The target is the magnesium transporter MgtE intracellular domain-containing protein from Pseudovibrio.

Target sequence: MKSLKLASVGGVFLFAASVASLAQETQEPLDEVTKQAIEDALNYCENVSEDAEAIRMKWQMRAMFDAEEQMNAKIAQLDEKVAELREWVERREQILQRAEGHVVDIYSKMRAEAAAEQLSTLDDITAVSVLMQMKARQAGAILAEMPAERAAYLTDTMALLTQKYSKGADS

Starting binder sequence: SMSPRTFAELAKMNLEELEVAAAELRRAINALIGSDDPDDDDPLDNPDDPELYFLAILYYAAKSRIRQARRAQ

In silico complex, binder last:
Amino acid sequence: MKSLKLASVGGVFLFAASVASLAQETQEPLDEVTKQAIEDALNYCENVSEDAEAIRMKWQMRAMFDAEEQMNAKIAQLDEKVAELREWVERREQILQRAEGHVVDIYSKMRAEAAAEQLSTLDDITAVSVLMQMKARQAGAILAEMPAERAAYLTDTMALLTQKYSKGADS
Amino acid sequence: SMSPRTFAELAKMNLEELEVAAAELRRAINALIGSDDPDDDDPLDNPDDPELYFLAILYYAAKSRIRQARRAQ
């Protein structure tokens, strides 16, 4: 337990619901660290606390607090994944905007063999950006003139950028 | 679905395999655009659909390799 929070709604329900089963519910602890701390406190206060219903209610309130904490951790994990996806979308947009249109036109007017040689030596992001902005006929011809390893890498990168974020996963 | 073929597979094909692959790619393209015109390349030049664009690239790469193989004969 990282912070003490009162789960008033859950505590009220638990208090009203189960006087007769209090002893059995104290035998169903949430996690080992919390169980040990609760058991130590109960054993220490044996002569002070004879109200089994109050002990059971505190136990149930801790269970509800732990559940809420787990939910908040899941929400934080989802927020992190959403942020990662937004970063991926931004990077994809930067890749698509990296080459100016007149640069793409220059490569489109080259012989496919010459363009393949030059694109093979560029950094991966620039090469993908140029290929994705040209006509498919020209891009296909250029890729056919590249070394097979280089062309496969660039087309895998293009497929990754077009499949994951433009179409969804379930088609 | 996306094409089951990759560029690495096309790079290893001989002429007969390339011709079969190009025909399969053309049929997949025609199914996506809903056209019965096998000679209509206008939708392929700059398609908005990324799946269609990727299939078109593979198709034209196969066609280029077919031309290369025929010149070598």

All structures and outcomes here were computed rather than measured, with each effect judged by comparing how predicted interfaces scored.

## Variant 1: Y60F

The binder substitution Y60F scored level with the starting design, which remained the reference. In the binder's fourth helix, either ring lay against target A136 and R137, suggesting that the tyrosine hydroxyl added little.

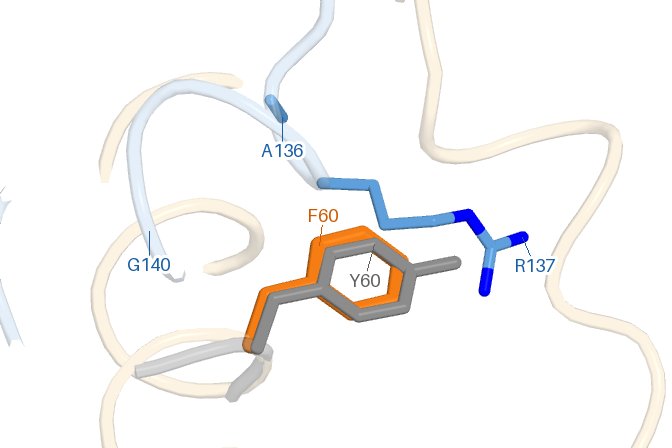
Y60F beside target A136, R137 and G140, with the old side chain in gray, the new one in orange and target residues in blue. Dashes in these pictures mark polar contacts in a single prediction; the discussion ignores those that don't recur across predictions.

## Variant 2: R65P

R65P, further along helix 4, was expected to reduce affinity. Arginine had rested against target A144, whereas proline only grazed it, and binder R67 now sat near the like-charged target R137. Proline also lacks the backbone NH that a helix uses for hydrogen bonding, so local distortion may have contributed.

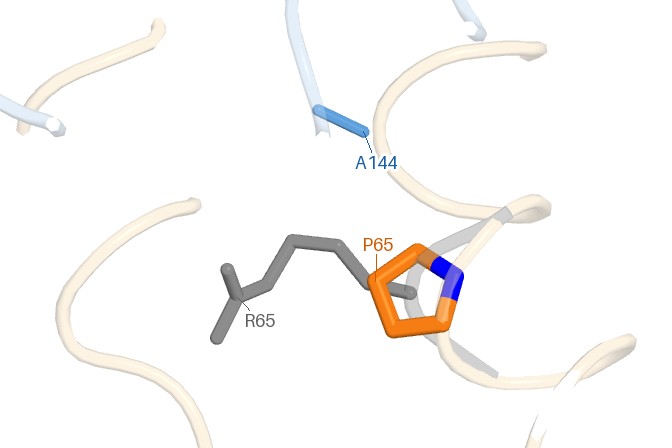
R65P shown with target A144.

## Variant 3: A11R

With A11R in helix 1, predicted binding was weaker. Arginine kept alanine's contact with target A148 and added hydrogen bonds to the backbone of target A144 and M146, but binder F7 lost touch with target A152. The longer side chain may have disturbed neighbouring packing by more than its new bonds repaid.

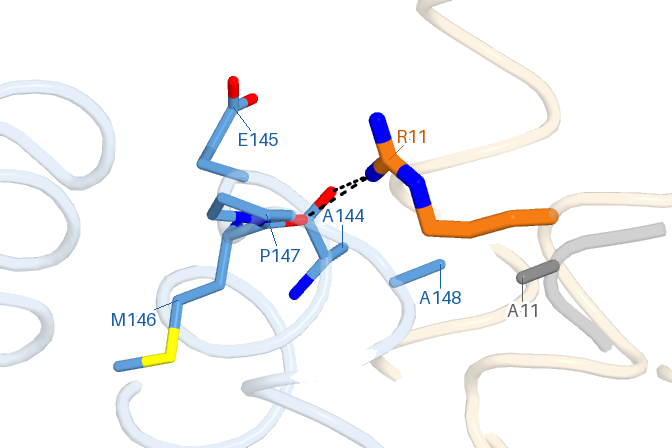
A11R alongside the target stretch from A144 to A148.

## Variant 4: F7E and D45V

Together, F7E in helix 1 and D45V in helix 3 scored far below the reference. F7 had nestled among target L143, A144, A151 and A152, while D45 had touched target K135 and shared a backbone hydrogen bond with target A136. The variant could not be placed reliably on the target, leaving no new contacts to interpret. A charge in that nonpolar patch was plausibly costly, but the two effects could not be separated.

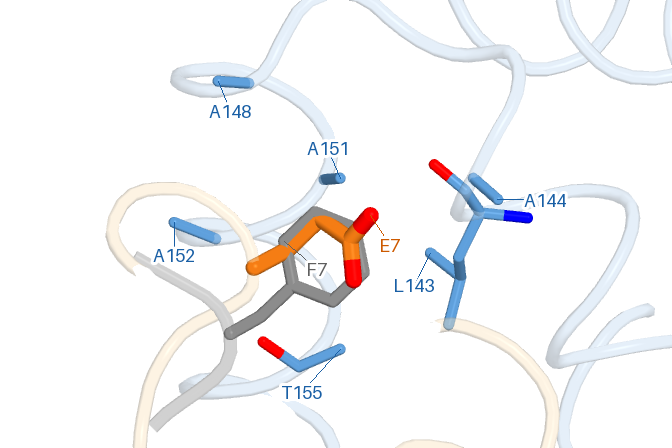
F7E with target L143, A144, A151 and A152.

## Variant 5: E51D

E51D left predicted binding essentially unchanged. Neither acid made a lasting contact with the target from this helix 4 position, which probably explains why shortening it mattered little. It was not retained.

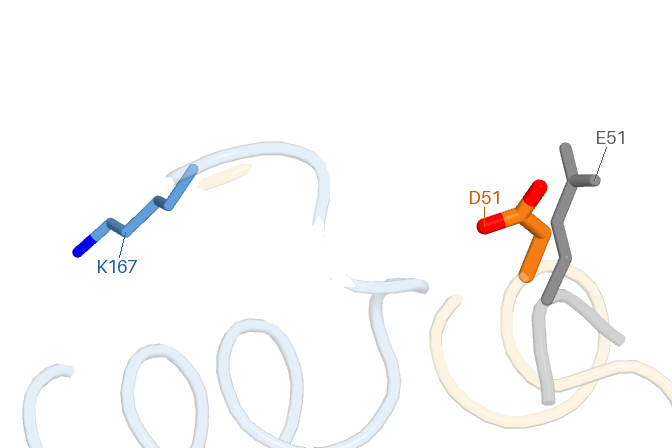
E51D shown with target K167.

## Variant 6: E51R and Y60M

Pairing E51R with Y60M, both in helix 4, gave weaker predicted binding. R51 only brushed target T162, and M60 met target A136 and R137 as tyrosine had. The salt bridge to target R137 passed from binder D41 to D42. A flexible methionine may have been a poor stand-in for a flat ring, although either substitution could have been responsible.

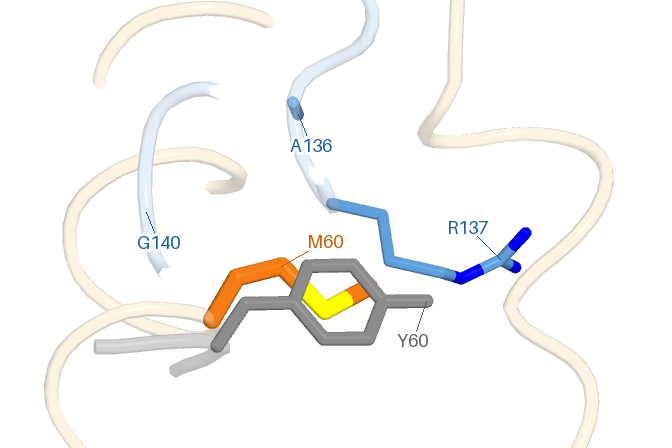
Y60M beside target A136, R137 and G140.

## Variant 7: F7Y

F7Y was expected to enhance affinity and became the new reference. The helix 1 ring stayed against target L143, A151 and A152, traded contact with target A144 for T155, and gained a hydrogen bond to the backbone of target L143. Tyrosine seemed to suit this patch because its ring covered the nonpolar side chains while its hydroxyl found a polar partner in the main chain.

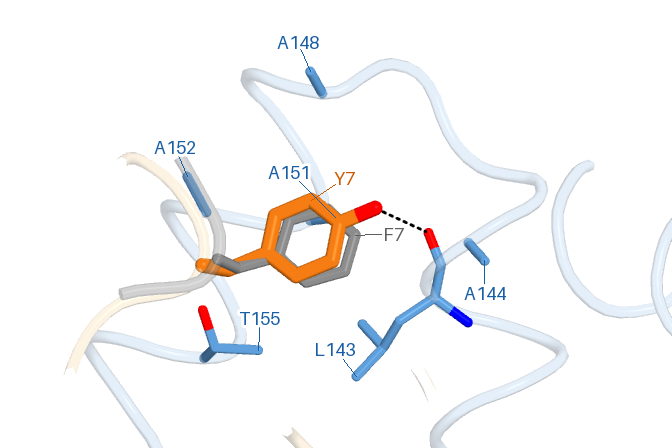
F7Y among target L143, A144, A151, A152 and T155.

## Variant 8: Y60F

On the reference carrying Y7, Y60F made no appreciable difference to the score and was set aside. Contacts with target A136 and R137 persisted, again suggesting that the hydroxyl was dispensable here.

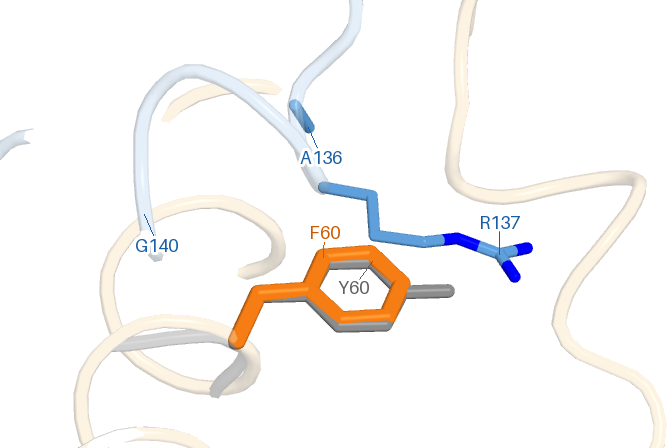
Y60F with target A136, R137 and G140.

## Variant 9: I57E

Predicted binding was far weaker with I57E in helix 4. Isoleucine had sat against target A136 and A139, whereas glutamate lay against target A139, L143 and M158. Two hydrogen bonds to the target backbone also disappeared, from binder D45 to A136 and from binder Y53 to M132. Burying a carboxylate among nonpolar residues strips it of water without offering a partner, which likely unsettled the surrounding interface.

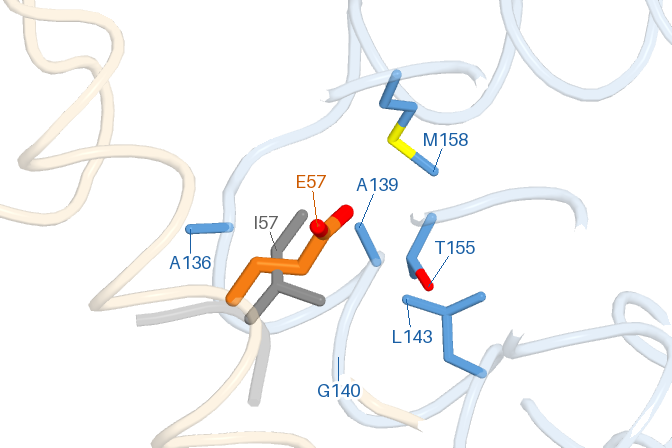
I57E among target A136, A139, L143 and M158.

## Variant 10: T6S

T6S, in the loop before helix 1, scored on a par with the reference and was not kept. Both residues only skimmed target D156, so threonine's extra methyl group apparently did little.

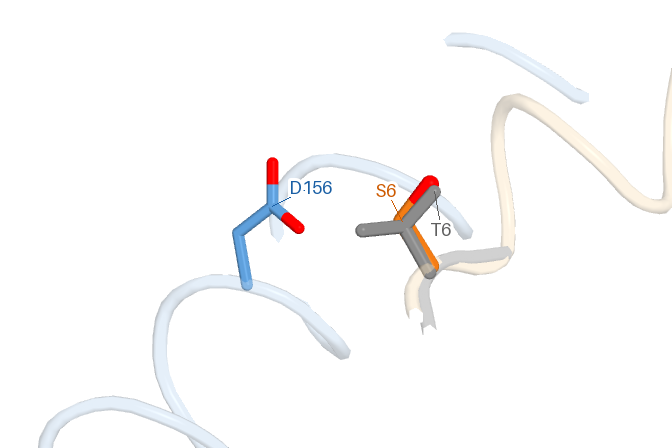
T6S shown with target D156.

## Variant 11: D41Y and I57W

The combination of D41Y in helix 3 and I57W in helix 4 was expected to reduce affinity sharply. Position 41 lost its salt bridge to target R137 and found no stable replacement. W57 kept isoleucine's contacts and also reached target L131, M132, L143, T155 and M158. Binder Y53 gained contact with target M158, and binder Y60 a hydrogen bond to target R137. Broader contact did not ensure a better fit: the indole may have been too bulky, the lost charge pair may have mattered, or both.

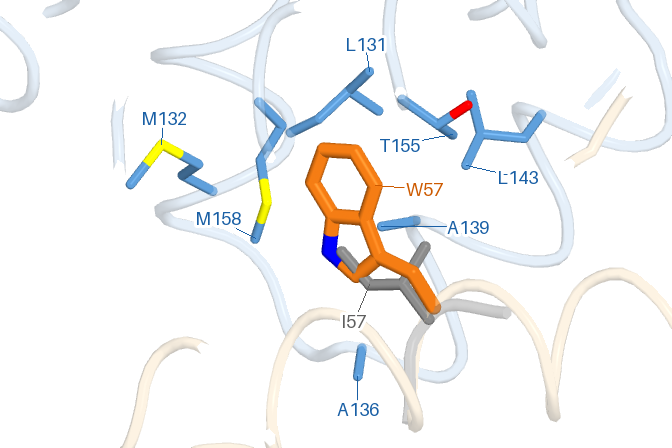
I57W amid target L131, M132, A136, A139, L143, T155 and M158.

## Variant 12: R5Y and Y60F

R5Y with Y60F scored above the reference, and both were carried forward. Loop position 5 had no persistent target contact before or after, and F60 kept tyrosine's contacts with target A136 and R137. Because Y60F alone had been neutral on this same reference, the gain presumably came from R5Y or from the pairing. The contacts did not explain it.

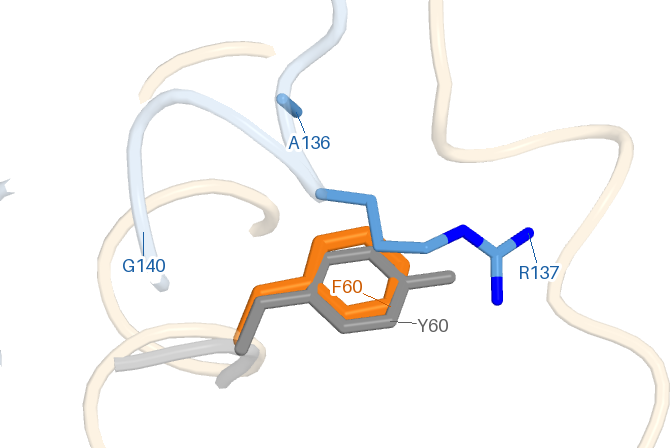
Y60F next to target A136, R137 and G140.

## Variant 13: M2L and L58T

With M2L in the N-terminal loop and L58T in helix 4, predicted binding was much weaker. Position 2 shifted from target Q163 to A159, and T58 failed to maintain leucine's contact with target T155. Binder P50 left target T162, while binder Y53 gained contact with target M158 but lost its hydrogen bonds to the backbone of target M132 and M134. Threonine is smaller and less helix-friendly than leucine and may have loosened this face, though neither substitution was tested alone.

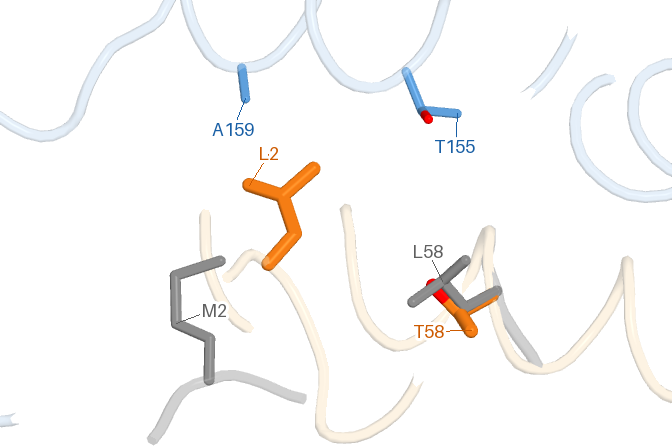
M2L and L58T with target T155 and A159, the old binder overlaid on the new pose.

## Variant 14: F60I

F60I scored far below the reference. Isoleucine still touched target A136 and R137 and even reached target G140, so no lost contact accounted for the drop. Given that tyrosine and phenylalanine were interchangeable and the methionine-containing variant scored lower, this site probably preferred a flat aromatic ring, which can lie along an arginine side chain.

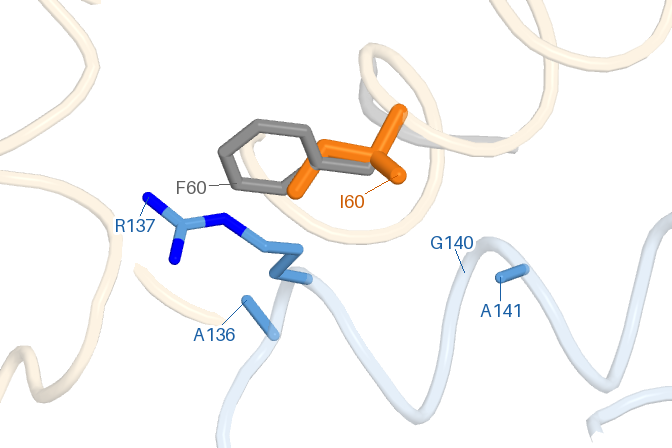
F60I beside target A136, R137, G140 and A141.

## Variant 15: Y53R

Y53R in helix 4 gave stronger predicted binding and became the reference. Tyrosine had hydrogen-bonded to the backbone of target L131, M132 and M134. Arginine kept the latter two bonds and the packing against target M132, but gave up contact with target A136. Meanwhile, binder I57 gained contact with target M132 and M158. Arginine's positive charge may have suited the exposed carbonyls at the end of a target helix, while its flexibility perhaps let I57 settle closer.

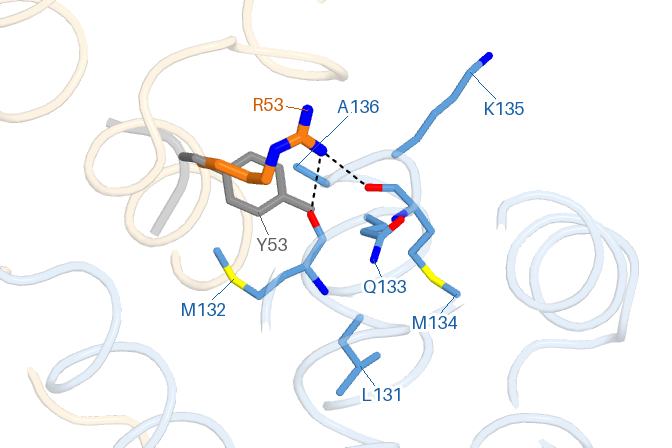
Y53R alongside the target stretch from L131 to A136.

## Variant 16: F54L

F54L in helix 4 was expected to leave affinity about the same and was not adopted. Phenylalanine had spanned target T155, M158, A159 and T162, of which leucine reached only M158 and A159. Binder I57 also lost its contacts with target M132 and M158. A smaller hydrophobe apparently sufficed, which also cautioned against crediting those I57 contacts for the previous gain.

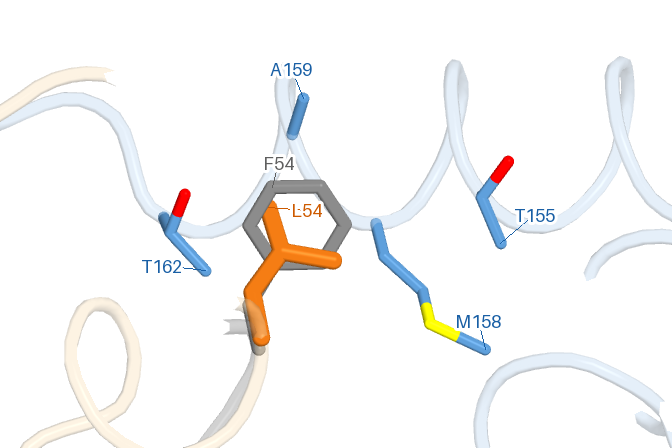
F54L with target T155, M158, A159 and T162.

## Variant 17: F54Y

F54Y scored much like the reference, which stayed in place. Tyrosine retained the ring's contacts with target T155, M158 and A159 but not T162, consistent with a site that accepted several sizeable, mostly nonpolar side chains.

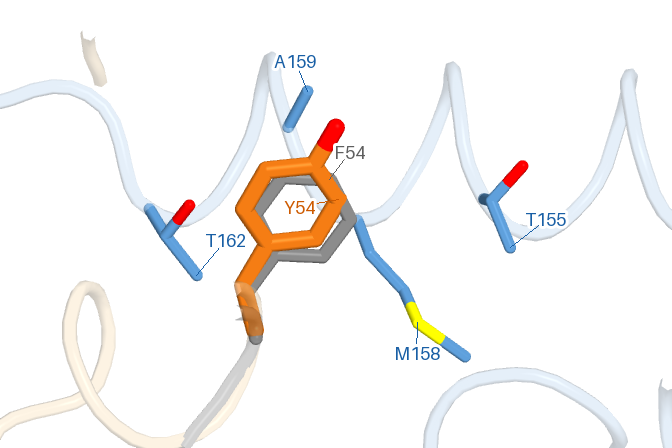
F54Y beside target T155, M158, A159 and T162.

## The best design

The best design carried R5Y, F7Y, Y53R and Y60F. It scored far above the start, and its interface was predicted with confidence.

Final binder sequence: SMSPYTYAELAKMNLEELEVAAAELRRAINALIGSDDPDDDDPLDNPDDPELRFLAILYFAAKSRIRQARRAQ

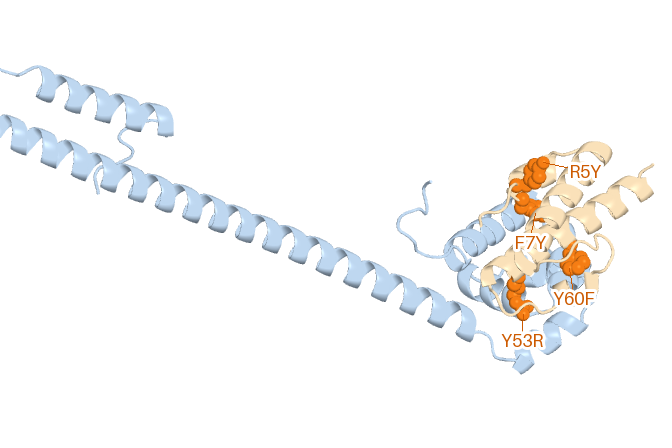
The whole final complex, with the target in pale blue, the binder in pale orange and side chains that differ from the start as orange spheres.

## What this target wants from a binder

The predictions favored an interface built on binder helix 4. It had arginine at 53 bonding to the backbone of target M132 and M134, a medium-sized hydrophobe at 57 against target A136 and A139, and an aromatic ring at 60 beside target R137. Position 54 accepted phenylalanine, leucine or tyrosine. From helix 1, tyrosine at 7 was preferred, combining nonpolar packing with a hydrogen bond to target L143.

The best design also kept D41 and D45 paired with target R137, and L58 against target T155. These were changed only in double variants, so their individual importance remained uncertain.

The predictions disfavored glutamate at 57, isoleucine at 60, proline at 65 and arginine at 11. Glutamate at 7, tryptophan at 57, threonine at 58 and methionine at 60 also looked risky, although each was tested only alongside another substitution.